# Exploring a nanobody interface on an Escherichia coli integrase

The nanobody covered a largely helical face of a site-specific integrase from Escherichia coli, where aromatic and aliphatic side chains lay beside acidic ones and neighbouring loops.

Target sequence: MCAPNTIDTYARGVNDWLAFCHSVALTAAVAGRDTVALYVRSLHTGRQLAAATIRHRLTVVRLYNDWLCEEGIRERNPVRRGVWKTEGKEKLV

Starting nanobody: EVQLVESGGGLVQAGESLRLSCAASGSIENILLVGWYRQPPGKQREGVAAIDMISTPYYAESVKGRFAISKANAKNTVYLQMNSLRPEDTAVYYCKVRRISTSYWGQGTQVTVSS

A model of the two together, with the target as the first chain:
């Protein structure tokens, strides 16, 4: 069995993302890049989370959407690869 | 470990209904997604329906309007109500649970729809 902290952290992140999608009347199957940008803004401006914490939350969202693609629930992952590279930070500004 | 027990399969006539159950036990905290998959004779396994942590259902196009996924959290059980069954719905149906690092599959239950 995996360590409880690791499982709990990812499950909380997925639940947080799902709740955000619901708050803007979307499901995870249709939430797009613009929704991810709004989520990041809510974490940064609304909840004042540190950049490292926000990057972790985006990693969780990306992994969950990879699974939705694998399961056939959606075609494309809305979290762009490379958006969190050191020079490009359009989602975290 | 998660243990899955599927039930409710059988032989029915076209147009009839069946209800599949998937009871989960063991380390069931933080299940992210529960799904039903089916493998028709001579074909690859395909997704049928899934339900997420906030009970949002998702369906394959071929079953929308006929099948309904639901869950009973108090019983740790996920259901697939299958209405208006057709011969092409004939398959072994599998329950799958997804956690962060691991997926768990049930043993499968046979559904056979005769015309």
């Amino acid at each position: 069995m995996c360590a409880p902290n690791t499982i709990d952290t990812y499950a909380r992140g997925v639940n947080d993302w799902l709740a955000f999608c619901h708050s803007v009347a979307l499901t995870a199957a249709v939430a797009g890049r613009d929704t991810v940008a709004l989520y990041v803004r809510s974490l940064h401006t609304g909840r004042q989370l540190a950049a490292a914490t926000i990057r972790h939350r985006l990693t969780v969202v990306r992994l969950y959407n990879d699974w939705l693609c694998e399961e056939g629930i959606r075609e494309r992952n809305p979290v762009r690869r490379g958006v969190w590279k050191t020079e490009g930070k359009e989602k975290l500004v | 470990e998660v243990q899955l027990v599927e039930s409710g399969g059988g032989l029915v006539q076209a147009g009839e209904s069946l209800r599949l159950s998937c009871a989960a036990s063991g380390s069931i905290e933080n299940i992210l997604l529960v799904g039903w998959y089916r493998q028709p004779p001579g074909k690859q396994r395909e997704g049928v329906a899934a339900i997420d942590m906030i009970s949002t259902p998702y369906y394959a196009e071929s079953v929308k309007g006929r099948f309904a996924i639901s869950k009973a959290n108090a019983k740790n059980t996920v259901y697939l109500q299958m209405n208006s069954l057709r011969p092409e719905d004939t398959a072994v149906y599998y329950c799958k649970v997804r956690r962060i690092s691991t997926s768990y599959w049930g043993q499968g239950t046979q559904v056979t729809v005769s015309s």

All structures and outcomes were computed rather than measured, with each effect resting on a model's assessment of the predicted interface. Numbering is sequential along each chain, not by an antibody scheme. Each mutant was built on and compared with the parent, the best design up to that point.

## 1. N30E/R98L

The nanobody's N30, in CDR1, lay against target I7 and A11, while R98, in CDR3, rested on target W67. The mutant was predicted to bind more weakly, so the parent stayed. The model could not place it reliably, leaving the role of each substitution unclear.

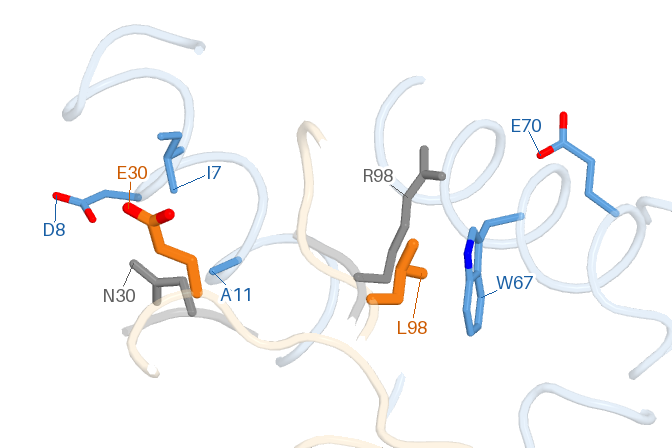
N30E/R98L near target I7, D8, A11, W67 and E70, with old side chains gray, new ones orange and target residues blue. Only one of the repeated predictions is pictured each time, with dashes for its possible hydrogen bonds; a bond that most other predictions lack is treated as absent in the text.

## 2. K96R

K96, in the nanobody's CDR3, formed a salt bridge with target E71. Arginine made a poorer predicted binder and was dropped. No dependable pose emerged, but since the charge was preserved, the site may be sensitive to side-chain size or shape.

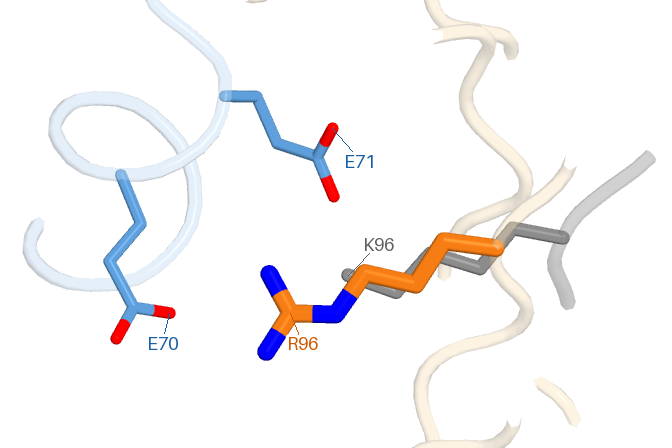
K96R beside target E70 and E71.

## 3. N30Y/R99Q

Nanobody N30 touched target I7 and A11, whereas R99, in CDR3, only grazed target I7 and W67. Weaker binding was predicted, and the pair was discarded. The binding mode was uncertain, so contacts offered no explanation.

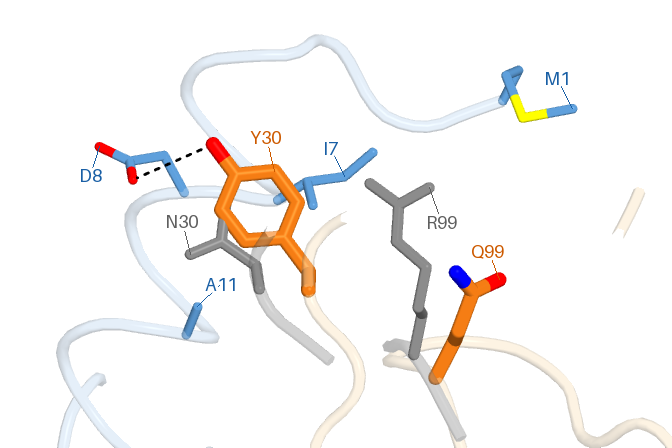
N30Y/R99Q with target M1, I7, D8 and A11.

## 4. R98Y

This substitution put an aromatic ring in place of the nanobody arginine lying on target W67. The mutant was a poorer predicted binder, and R98 remained. Its placement was unresolved, though a positive charge plausibly suits the nearby target E70 and E71 better than a neutral side chain does.

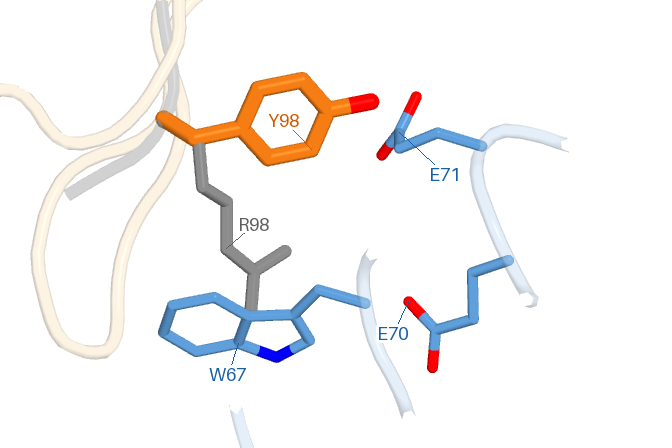
R98Y laid onto the parent's pose, with target W67, E70 and E71.

## 5. L33F/D52P

The nanobody's L33, in CDR1, contacted target I73, and D52, in CDR2, contacted target L18. This mutant was predicted to bind more weakly and was set aside. It had no trustworthy pose; a bulkier ring or proline's backbone constraint could have been responsible.

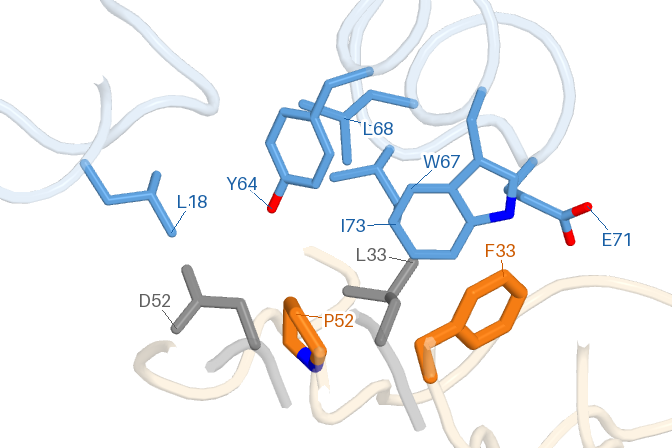
L33F/D52P among target L18, Y64, W67, L68, E71 and I73.

## 6. E29R/I100V

E29, in the nanobody's CDR1, had no stable partner, while I100, in CDR3, sat against target Y10 and W67. The mutant was predicted to bind more tightly and became the parent.

R29 formed a salt bridge with target D8, V100 nestled against target I7 and Y10, and nanobody M53 gained contact with target N15. Reversing the charge near an aspartate plausibly helped, although the smaller valine may also have contributed.

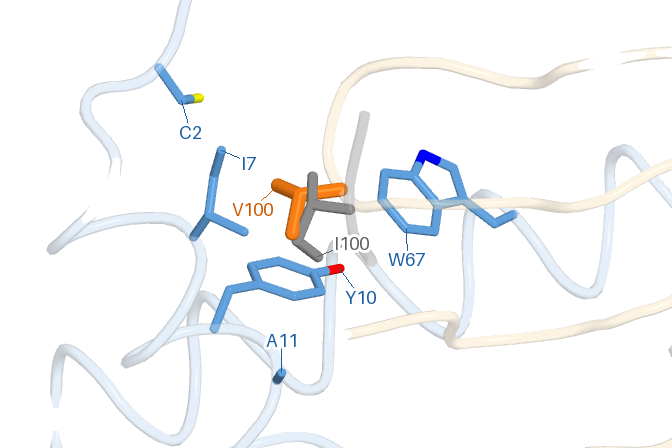
I100V with target C2, I7, Y10, A11 and W67.

## 7. L32I

L32, in the nanobody's CDR1, touched target A11, V14 and W67. Isoleucine gave a better predicted binder and was carried forward. It lay against target Y64 and W67, suggesting that branching closer to the backbone fitted this aromatic patch better.

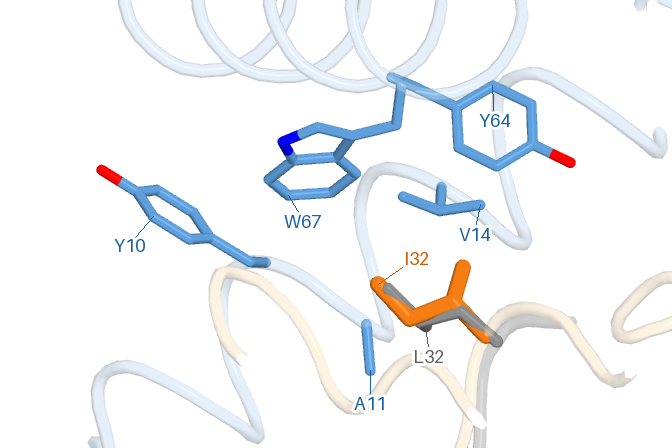
L32I among target Y10, A11, V14, Y64 and W67.

## 8. Y58Q

Y58, in the nanobody's CDR2, leaned on target loop residues A29 and I73. With glutamine, predicted binding was far weaker, and the tyrosine was kept. The model found no convincing arrangement, but a flexible polar side chain probably covers these nonpolar residues less well than a ring.

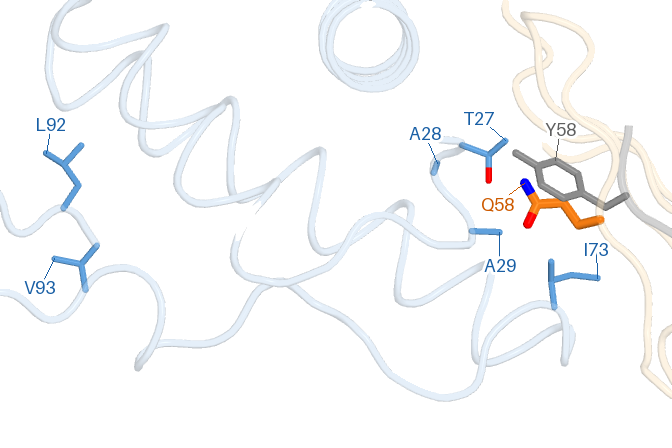
Y58Q near target T27, A28, A29 and I73.

## 9. N30A/S101F

In the parent, nanobody N30 touched target I7, D8 and A11 and hydrogen-bonded to D8. S101, in CDR3, merely brushed target W67. The mutant was predicted to bind far more tightly, and both substitutions were adopted.

A30 retained only the contact with target I7, while F101 settled against target Y10 and W67. Burying a ring against two aromatics could have outweighed the lost hydrogen bond, but this pair alone could not apportion the credit.

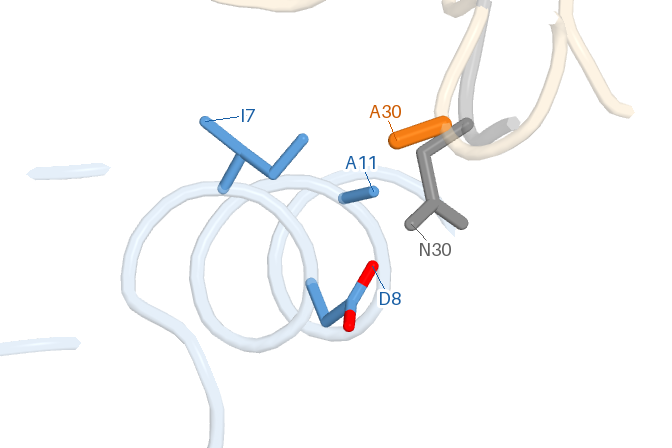
N30A beside target I7, D8 and A11.

## 10. R29K/R98M

Both nanobody arginines made salt bridges in the parent: R29 with target D8, and R98 with target E70 while also resting on W67. The mutant was a much poorer predicted binder and was not kept.

K29 found no lasting partner, and M98 touched target E71 instead. Nanobody L33, M53 and F101 also lost their respective contacts with target Y64, A11 and W67. Losing both bridges likely mattered, and lysine's charge did not preserve the link to D8.

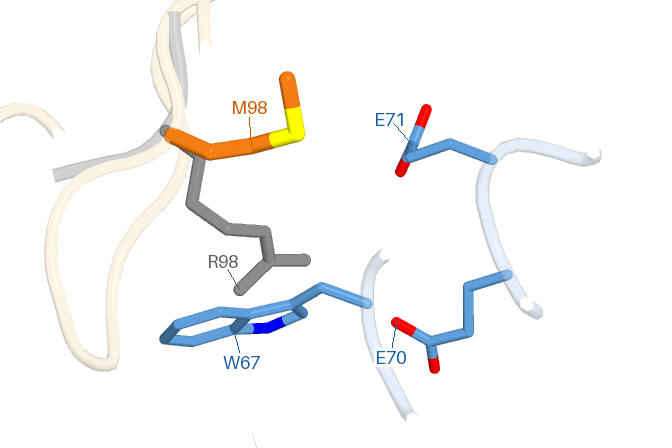
R98M with target W67, E70 and E71.

## 11. Y58M/F101M

Two nanobody rings were replaced: Y58, against target A29 and I73, and F101, against target Y10 and W67. Much weaker binding was predicted, so the parent stood.

M58 kept both partners, but M101 only skimmed target W67, and nanobody L33 lost target Y64. The contacts pointed toward position 101, without clearing position 58.

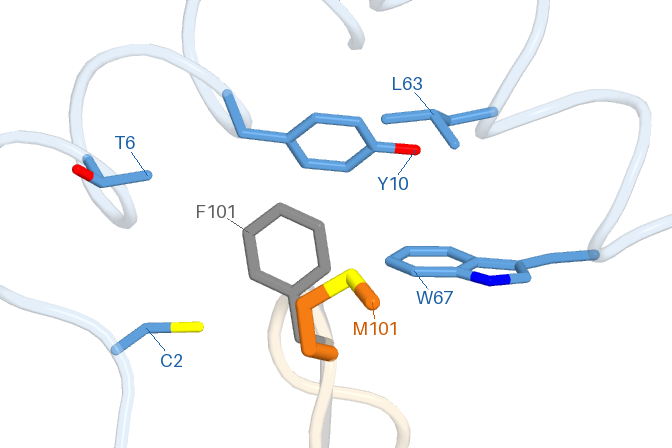
F101M near target C2, T6, Y10, L63 and W67.

## 12. L33I/K96R

Nanobody L33 now lay against target Y64 and L68, and K96 both touched and salt-bridged target E71. The mutant was predicted to bind far more weakly and was abandoned.

I33 scarcely reached either partner. R96 kept the bridge and nanobody framework residue Y37 moved against target E71, but nanobody F101 lost target W67. Looser hydrophobic packing may have contributed, though K96R had already been unfavorable alone.

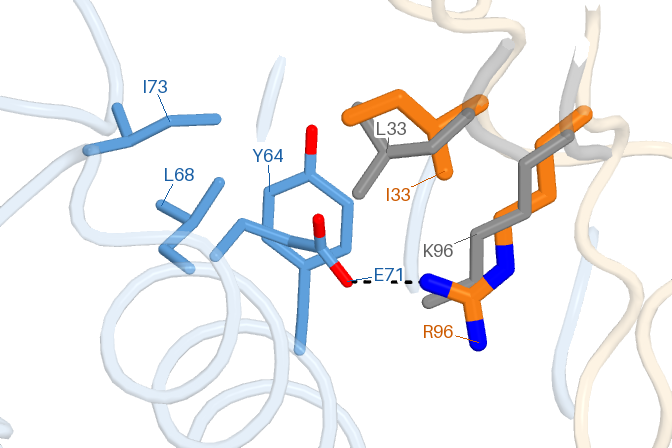
L33I/K96R with target Y64, L68, E71 and I73.

## 13. F101L

Here only the nanobody phenylalanine against target Y10 and W67 changed. The result was a poorer predicted binder, and F101 stayed. Leucine made only glancing contact with target W67, and nanobody L33 lost target Y64. Hydrophobicity alone apparently could not replace the broad, flat ring.

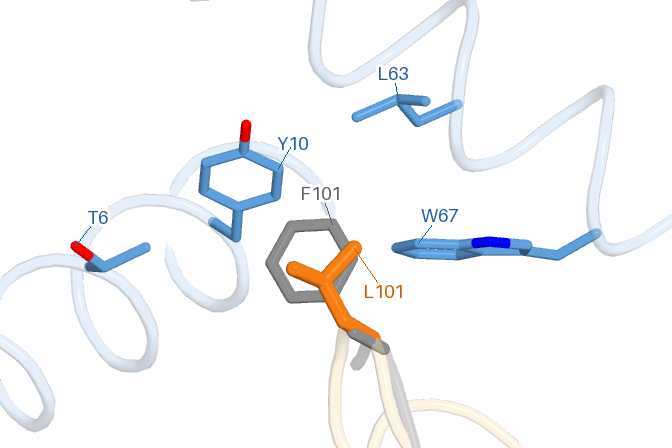
F101L beside target T6, Y10, L63 and W67.

## 14. D52Y/V100Q

Nanobody D52 touched target L18, and V100 was tucked among target I7, Y10 and W67. The mutant was predicted to bind much more weakly and went no further. Its pose was unreliable, so an amide in a hydrophobic site and added bulk at position 52 both remained possible causes.

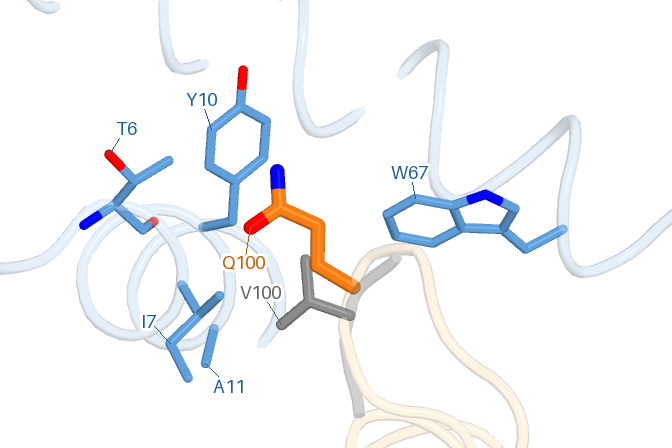
V100Q laid onto the parent's pose, with target T6, I7, Y10, A11 and W67.

## 15. K96H/R99L

The nanobody's K96 paired with target E71, while R99 lay at the fringe of target I7. This was a far poorer predicted binder, leaving the parent unchanged.

H96 made a hydrogen bond to target E71 in place of the salt bridge, and L99 grazed target W67. Among other shifts, nanobody F101 traded target W67 for I7, and nanobody M53 lost target N15. Shorter and mostly neutral, histidine was probably an inferior partner for the glutamate, although it was not tested alone.

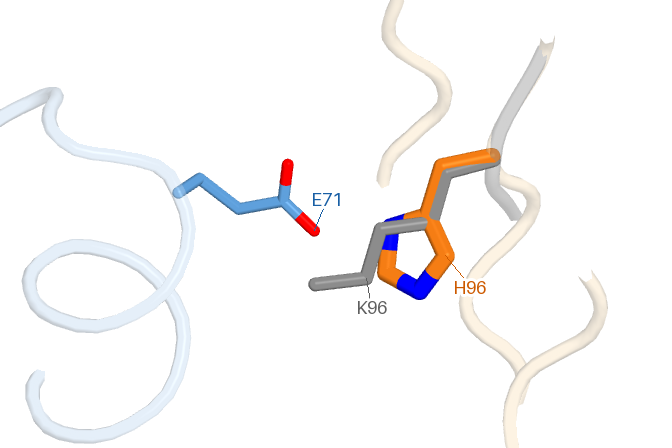
K96H beside target E71, with the old binder laid onto the new pose.

## 16. I32L/V100N

In the parent, nanobody I32 spanned target A11, V14, Y64 and W67, and V100 met target I7, Y10 and W67. Predicted binding was much weaker, and neither substitution was retained.

L32 exchanged target W67 for Y10, while N100 hardly engaged target I7 and Y10. A few contacts appeared elsewhere, but the salt bridges to target D8 and E70 vanished, as did nanobody L33's contact with target Y64. Undoing the favorable L32I and putting a polar group in a nonpolar site may both have unsettled the interface.

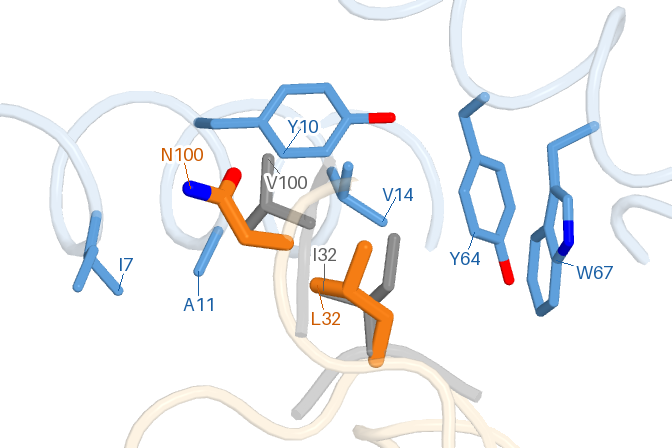
I32L/V100N among target I7, Y10, A11, V14, Y64 and W67.

## 17. R29T/F101Y

Nanobody R29 bridged to target D8, and F101 rested on target Y10 and W67. The mutant was predicted to bind far more weakly and was passed over.

T29 had no consistent contact, and Y101 touched target C2 instead of the aromatic pair. Nanobody M53 gained target L18, while nanobody L33 lost target Y64. The missing charge, a poorly accommodated hydroxyl, or both could explain the decline.

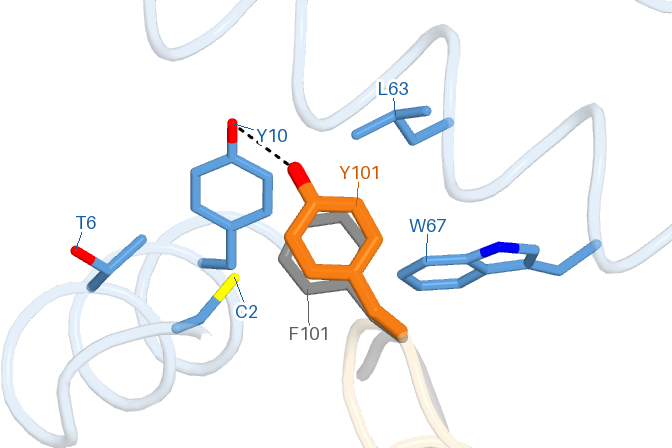
F101Y near target C2, T6, Y10, L63 and W67.

## What this target wants from a binder

The best design was mutant 9, carrying E29R/N30A/L32I/I100V/S101F. It was a far better predicted binder than the starting nanobody, and its interface was modelled with confidence.

Final nanobody: EVQLVESGGGLVQAGESLRLSCAASGSIRAIILVGWYRQPPGKQREGVAAIDMISTPYYAESVKGRFAISKANAKNTVYLQMNSLRPEDTAVYYCKVRRVFTSYWGQGTQVTVSS

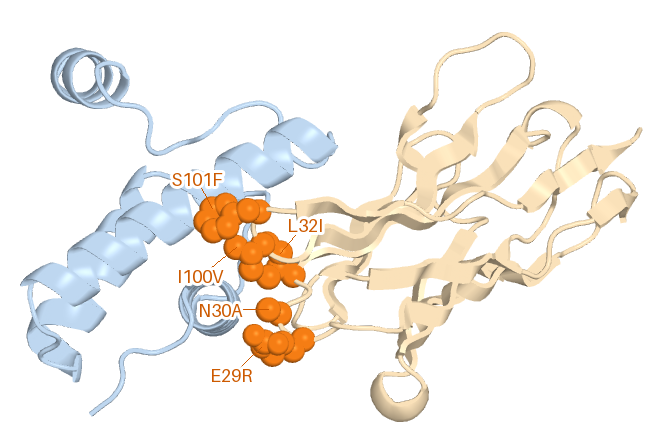
The final complex, with the target pale blue, the nanobody pale orange and side chains that differ from the start as orange spheres.

The predictions favored a closely fitted hydrophobic center. Nanobody I32 covered target A11, V14, Y64 and W67, with nanobody V100 and F101 against target Y10 and W67. Single substitutions supported isoleucine over leucine at 32 and phenylalanine over leucine at 101. Toward the target's loops, they supported tyrosine over glutamine at 58. Nanobody L33 against target Y64 and L68, and a small A30 against target I7, were supported only by paired changes, while nanobody residues 52 to 54 covered the region around target V14 and L18.

Around that center, the predictions favored positive charges facing the target's acids: nanobody R29 for D8, R98 for E70 and K96 for E71, which also accepted a hydrogen bond from nanobody Y37.

They argued against neutralizing those charges, removing the rings at nanobody positions 58 and 101, or placing polar residues at 100, though much of that evidence came from double mutants. Even conservative swaps such as K96R were disfavored, so shape appeared to matter alongside charge and hydrophobicity.